# A nanobody against a gammaproteobacterial thioesterase

The starting design was a 114-residue nanobody modelled against a thioesterase from Gammaproteobacteria, or possibly one domain of it. Every structure and binding outcome here was computed rather than measured.

Target: MDALGHLNNVVYYRYAETARIHYLEKLGMFNKQSFLVLAQASCKYILPVVYPETLQIGVRCKKIGTTSIVFEYLFYSQQQQKTVATAQAVVVNLDKETNKSKPWSEQQRQDVFALEQTVNHIPEH

Starting nanobody: QVQLVETGGGLVQPGGSLRLSCTASGFTVGNRVMTWYRQAPGKQRELVAVILSRSGVQNYTDSVRGRFTISRDNTKNMVYLQMNSLKPEDTAVYYCNVFGRGSWGQGTQVTVSS

Co-folded model of the target and the binder:
């Protein structure tokens, strides 16, 4: 908790990172030839969170571009029964050998669309 | 020529189990995102389960999560849907497909009735 008794803002970014890693692991996107770089992250704080509260974190693909994915996060408080924060992050696919951006394969793209369709969501693309 | 043949449907009581099979030819199931869909009378075809091409990770819609299991056998080039704790709401024609493909087989009827 910060000096005002609220959940520290940095902790939201850590929660988002954990959720993003699990999502990317589900897609099998960690491999020897690719390096995924966090290019941008932001968080919008809607309601204060105080101890003790339980947060549920949802993550989904908002947009899949040629070499990037925009992740969208929702933080839901069980105690308040409300969304208390939202966040976004941009991840870029880099080739480890050239250090240049690298297109997602068609298989990677299809895996993203298939995963998202189980919750009736179609990423921008 | 891609072909997918669904079998294993039938009549079952609520709470029962059924295993659907999908025999694929013309491609290798292990290299594609494979899906099960279902269509109840008067309703649109809806996704039920996916198995991802690269990781082999399965995912499900909420209505079947915890009750249905998608799997594949690359040696036999087959995809399965194990359905447990069946409910009358699961009554539908079930279809196997490659994700994103617009052509459908005949499907297999599952009827859950007292």
């Amino acid at each position: 908790m910060d000096a005002l008794g609220h959940l520290n803002n940095v902790v939201y970014y850590r929660y988002a990172e954990t959720a993003r890693i699990h999502y990317l692991e589900k897609l099998g996107m960690f491999n020897k030839q690719s390096f995924l770089v966090l290019a941008q992250a932001s968080c919008k704080y809607i309601l204060p969170v105080v101890y003790p509260e339980t947060l549920q974190i949802g993550v989904r693909c908002k947009k899949i571009g040629t070499t990037s994915i925009v992740f969208e996060y929702l933080f839901y408080s069980q105690q308040q029964q409300k969304t208390v924060a939202t966040a976004q992050a941009v991840v870029v696919n880099l080739d480890k050998e050239t250090n240049k951006s690298k297109p997602w394969s068609e298989q990677q793209r299809q895996d993203v669309f298939a995963l998202e369709q189980t919750v009736n969501h179609i990423p921008e693309h | 020529q891609v072909q997918l043949v669904e079998t294993g449907g039938g009549l079952v009581q609520p709470g029962g189990s059924l295993r659907l099979s999908c025999t694929a030819s013309g491609f290798t199931v292990g290299n594609r995102v494979m899906t099960w869909y279902r269509q109840a009378p008067g309703k649109q075809r809806e996704l039920v389960a996916v198995i991802l091409s690269r990781s082999g990770v399965q995912n499900y819609t909420d209505s079947v999560r915890g009750r249905f299991t998608i799997s594949r056998d690359n040696t036999k080039n087959m995809v399965y849907l194990q359905m447990n704790s069946l409910k009358p709401e699961d009554t539908a024609v079930y279809y196997c497909n490659v994700f994103g493909r617009g052509s459908w087989g005949q499907g297999t009827q599952v009827t859950v009735s007292s």

Numbering runs sequentially along each chain, without an antibody numbering scheme.

The nanobody sat mainly against the target's helix from Q107 to T118. In CDR2, L52 packed on target D111 and S53 hydrogen-bonded to it, while R54, S55 and V57 reached target K26 to G28, and N59 met L115 and T118. CDR1 contacted target Q107, Q110 and D111, and F99 in CDR3 lay against F113, A114 and Q117. Framework residues touched target Q117 and T118.

Each candidate was built from and compared with the reference, the best design up to that point.

## L52R

L52R was predicted to diminish binding sharply. The CDR2 leucine had packed on target D111, and with arginine no reliable pose emerged. A salt bridge to aspartate looks attractive on paper, but the longer, charged side chain may not have fitted.

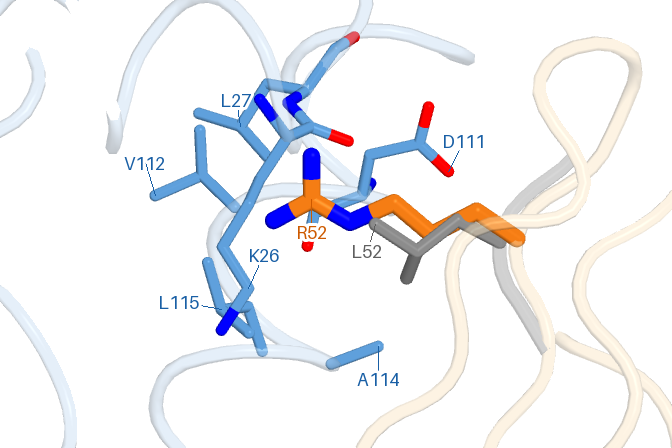
L52R overlaid on the reference pose near target L27, D111 and L115, with the old side chain gray, the new one orange and target residues blue. Here and below, any dashes link polar atoms that lie close in one sampled model; the text follows the consensus of the predictions, so the two can differ.

## V57A

V57A was predicted to boost binding and became the reference. Both valine and alanine at this CDR2 position packed on target K26, so the smaller side chain may have let the loop settle more comfortably. In the new reference, binder L52 also reached target L27.

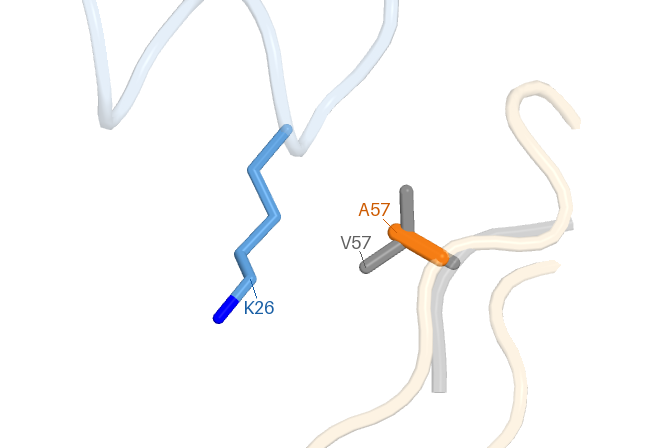
V57A beside target K26.

## L52A, S55G and N59H

Together, L52A, S55G and N59H greatly diminished predicted binding. In the reference, L52 packed on target L27 and D111, S55 hydrogen-bonded to the K26 backbone, and N59 packed on L115 and T118 while hydrogen-bonding to the latter. The candidate had no trustworthy pose, and the three CDR2 mutations could not be judged separately.

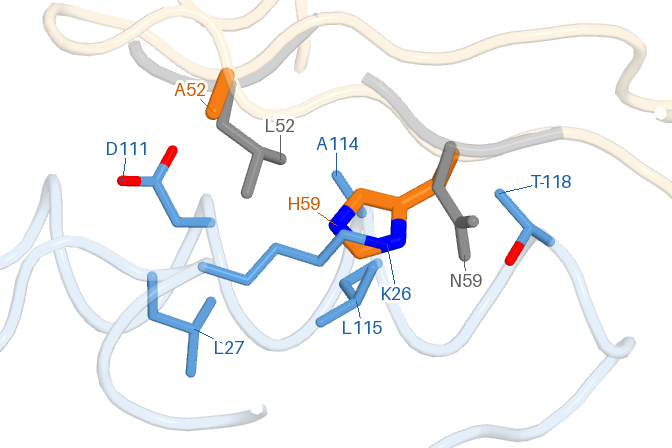
N59H and L52A overlaid on the reference pose near target L27, D111, L115 and T118.

## V33I, S53I and R54L

Combining V33I, S53I and R54L was also predicted to diminish binding severely, leaving no dependable pose. V33 in CDR1 had packed on target Q110, D111 and A114, while R54 had contacted G28, Q107 and Q108. Isoleucine could not reproduce the S53 side-chain hydrogen bond to target D111, one possible cause among several.

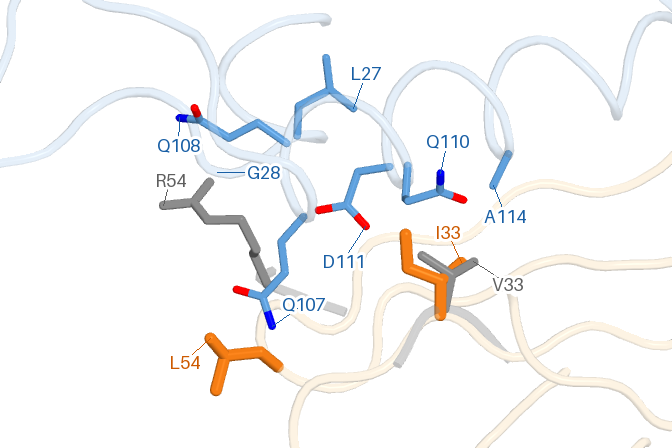
R54L and V33I overlaid on the reference pose near target G28, Q107, Q110 and D111.

## A57R

Predicted binding was greatly diminished by A57R. Arginine still packed on target K26, but the pose shifted and binder L52 lost contact with target L27. Since alanine had outperformed both valine and arginine, this position seemed to prefer little bulk. A positive charge beside lysine may have added to the cost.

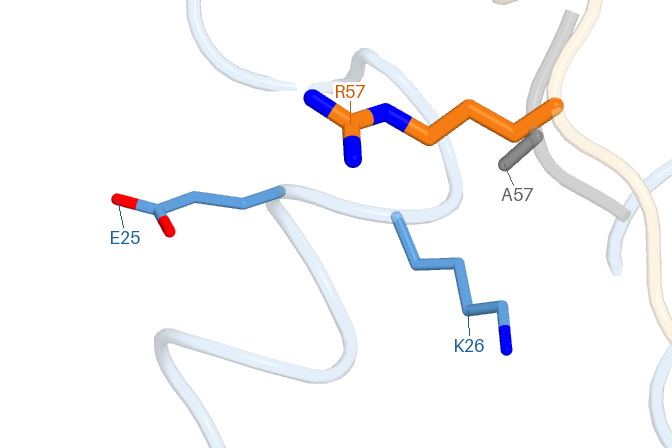
A57R beside target E25 and K26.

## S53Y, A57R and N59I

The candidate carrying S53Y, A57R and N59I was predicted to diminish binding heavily and could not be placed with confidence. It removed the side chains that had hydrogen-bonded to target D111 and T118, and again put arginine at the position facing K26. A57R had been costly alone, so this revealed little about its partners.

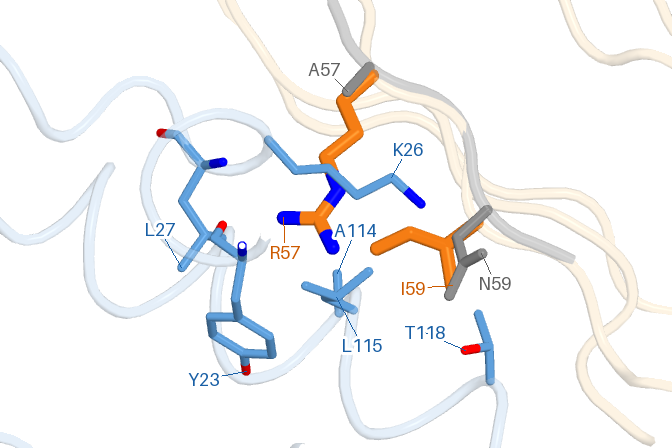
N59I and A57R overlaid on the reference pose near target K26, L115 and T118.

## S53N

S53N alone brought a steep drop in predicted binding. Serine had hydrogen-bonded to target D111 through both backbone and side chain, whereas asparagine yielded no credible pose. Asparagine can also donate hydrogen bonds, which suggested that size and geometry mattered as well as polarity.

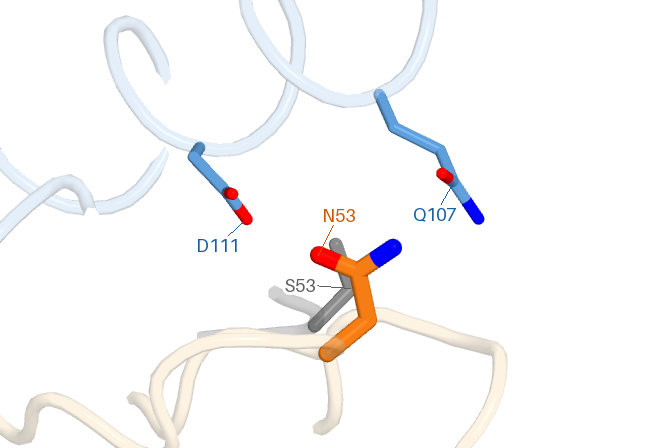
S53N overlaid on the reference pose near target Q107 and D111.

## S53E

S53E likewise was predicted to diminish binding drastically, with no reliable pose. Glutamate replaced a compact donor to target D111 with a longer, negatively charged group. Crowding was a plausible problem shared with asparagine, here perhaps compounded by repulsion.

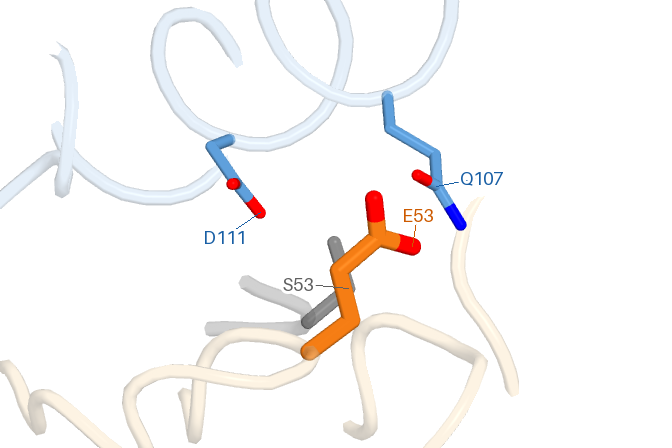
S53E overlaid on the reference pose near target Q107 and D111.

## L52H

With L52H, predicted binding was greatly diminished. Leucine had packed against target L27 and D111, but the histidine candidate found no convincing placement. Taken with L52R, this suggested that the spot suited a nonpolar, aliphatic side chain despite the nearby acid.

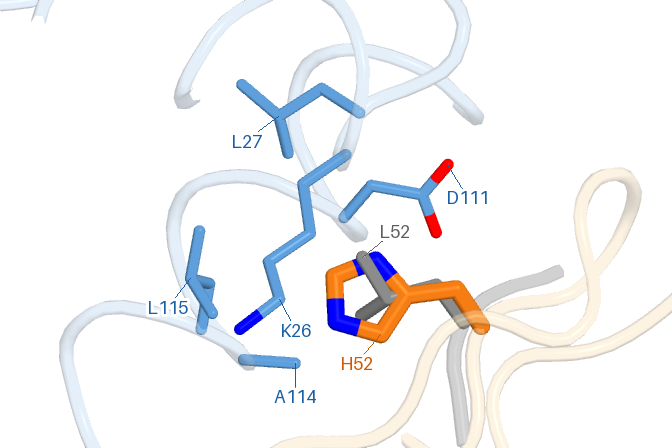
L52H overlaid on the reference pose near target L27, D111 and L115.

## S53G, S55F and F99W

S53G, S55F and F99W were jointly predicted to diminish binding by a wide margin. They removed the serine hydroxyls facing target D111 and K26 and enlarged the CDR3 ring that had packed on F113, A114 and Q117. Without a trustworthy pose, lost hydrogen bonds could not be distinguished from excess bulk.

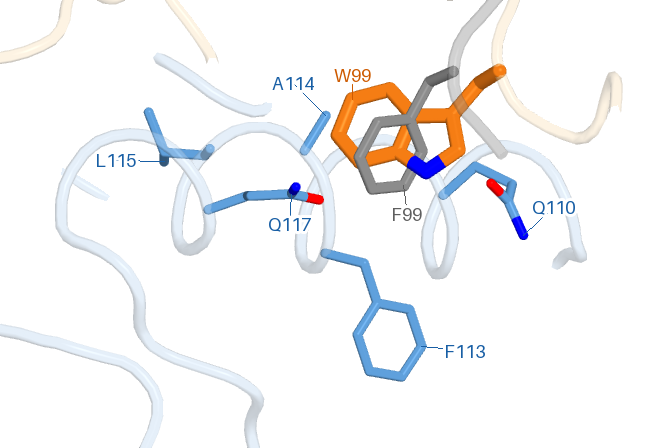
F99W overlaid on the reference pose near target F113, A114 and Q117.

## N31S, R54L and G100R

N31S, R54L and G100R together were predicted to boost binding, and all three joined V57A in the reference. In CDR1, S31 only grazed target Q107, where N31 had made a backbone hydrogen bond. L54 gave up arginine's hydrogen bond to the target G28 backbone, kept the packing on Q107 and Q108, and gained a backbone hydrogen bond to D111.

In CDR3, R100 packed on target F113, whereas glycine had made no steady contact. Arginine's long chain and flat charged tip can both suit an aromatic neighbour. Binder S53 also gained packing and a hydrogen bond with target Q107. No single mutation could claim the credit.

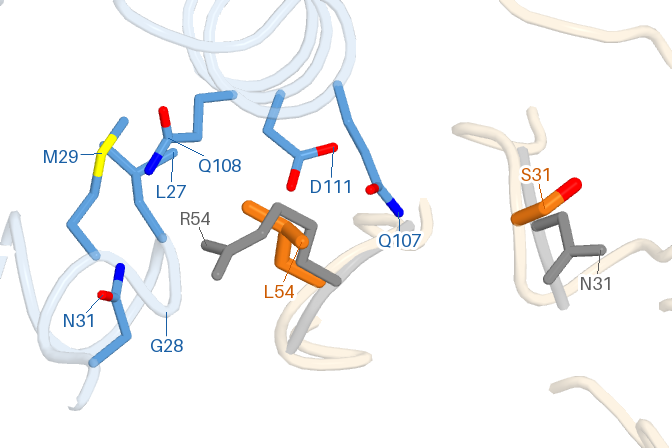
R54L and N31S near target G28, Q107, Q108 and D111.

## G30L, S53A and R100I

The combination of G30L, S53A and R100I was predicted to diminish binding strongly. L30 lost glycine's faint CDR1 contact with target Q107, and I100 packed on Q110 instead of F113. A53 kept only the backbone hydrogen bond to target D111, and binder L52 lost L27. Because alanine is small, the serine hydroxyl may have mattered beyond its size, although the other mutations clouded that inference.

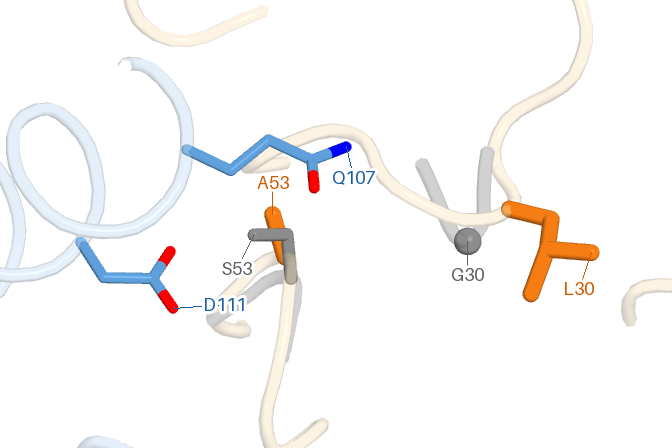
S53A and G30L near target Q107 and D111.

## S31G, S53G and R100L

Predicted binding diminished with S31G, S53G and R100L. G31 brushed target Q107 much as serine had, but G53 retained only its backbone hydrogen bond to D111, and L100 made no steady contact. Binder L54 gained packing on target D111 while L52 lost L27. Giving up both the hydroxyl and the F113 contact plausibly outweighed that gain.

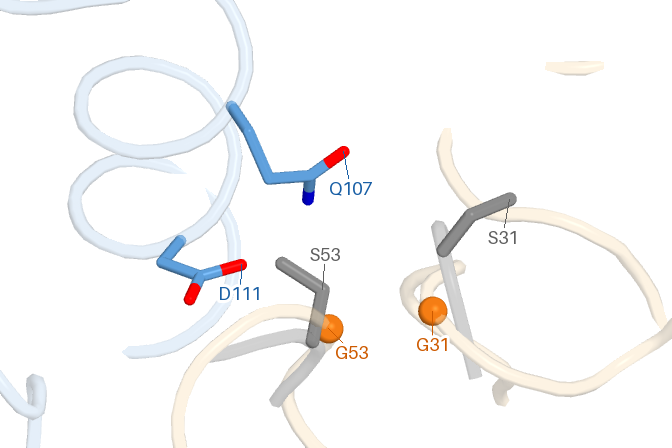
S53G and S31G near target Q107 and D111.

## S31G, L54Y and N59T

Introducing S31G, L54Y and N59T was predicted to diminish binding. G31 still grazed target Q107, and T59 preserved asparagine's contacts with L115 and T118. Y54 kept leucine's contacts and added a hydrogen bond to target S105. However, binder S53 lost its hold on target Q107, so the extra bond may have come at a neighbour's expense.

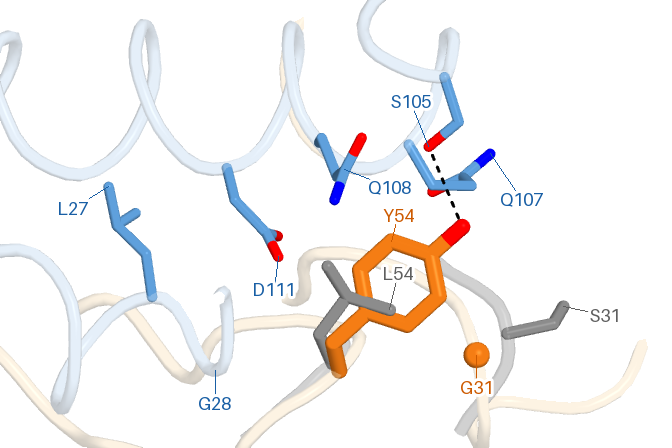
L54Y and S31G near target S105, Q107, Q108 and D111.

## L54R, Q58T and R100G

L54R, Q58T and R100G diminished predicted binding. R54 regained its hydrogen bond to the target G28 backbone. In CDR2, T58 made a backbone hydrogen bond to target K26, which glutamine had only skimmed, and binder S31 made one to Q107. Against these gains, G100 left target F113 and binder S53 lost Q107. Those losses may have mattered more, but the two reversions were not tested separately.

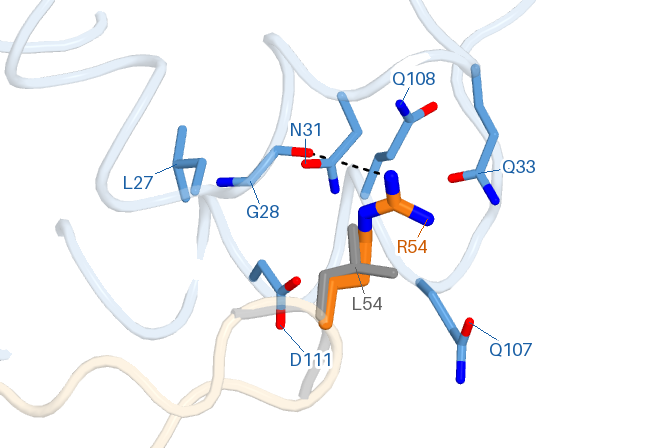
L54R near target G28, Q107, Q108 and D111.

## L52R, F99V and R100V

A large fall in predicted binding followed L52R, F99V and R100V, with no dependable pose. L52 had packed on target L27 and D111, while F99 and R100 had both covered F113. Two short valines might not reach as far, but L52R had already been damaging alone and could account for the result.

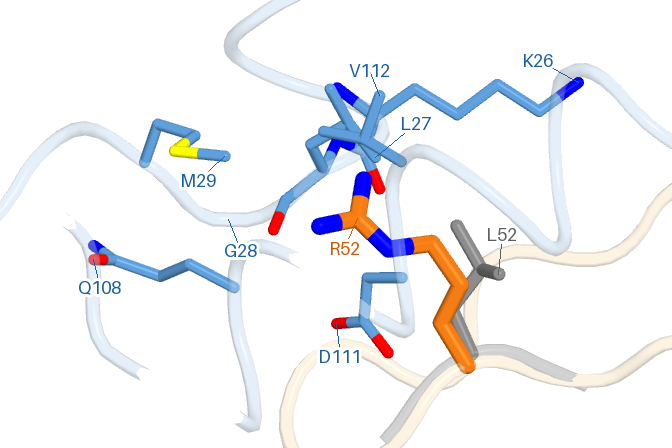
L52R overlaid on the reference pose near target L27, Q108 and D111.

## The best design

The best design carried N31S, R54L, V57A and G100R. It was predicted to bind far better than the start, with moderate confidence in the modelled interface.

Final nanobody: QVQLVETGGGLVQPGGSLRLSCTASGFTVGSRVMTWYRQAPGKQRELVAVILSLSGAQNYTDSVRGRFTISRDNTKNMVYLQMNSLKPEDTAVYYCNVFRRGSWGQGTQVTVSS

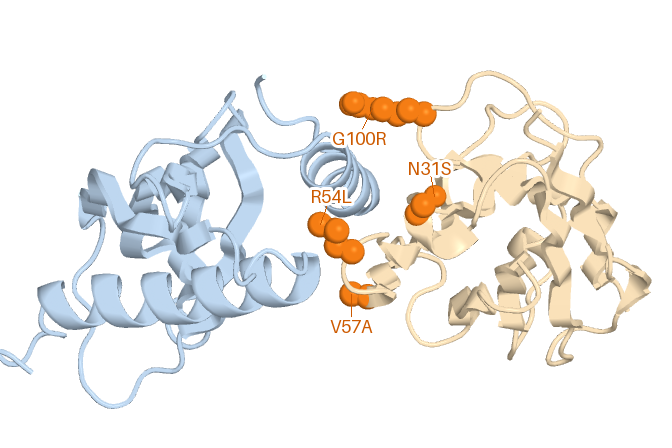
The final complex, with the target pale blue, the binder pale orange and side chains that differ from the start as orange spheres.

## What this target wants

The predictions favored a closely fitted CDR2: leucine at 52 against target L27 and D111, serine at 53 hydrogen-bonding to Q107 and D111, and a small alanine at 57 beside K26. These positions had the clearest evidence, from single mutations.

With less certainty, they favored binder L54 against target Q107 and Q108, and F99 with R100 over F113. Binder S55 and N59 supplied polar contacts to the target K26 backbone and T118, while V33, L47, V50 and T61 packed along the helix, though none was tested alone.

The predictions argued against arginine or histidine at binder position 52, against enlarging S53 or removing its hydroxyl, and against bulk at 57. New hydrogen bonds elsewhere did not improve predicted binding when S53 lost contact with target Q107.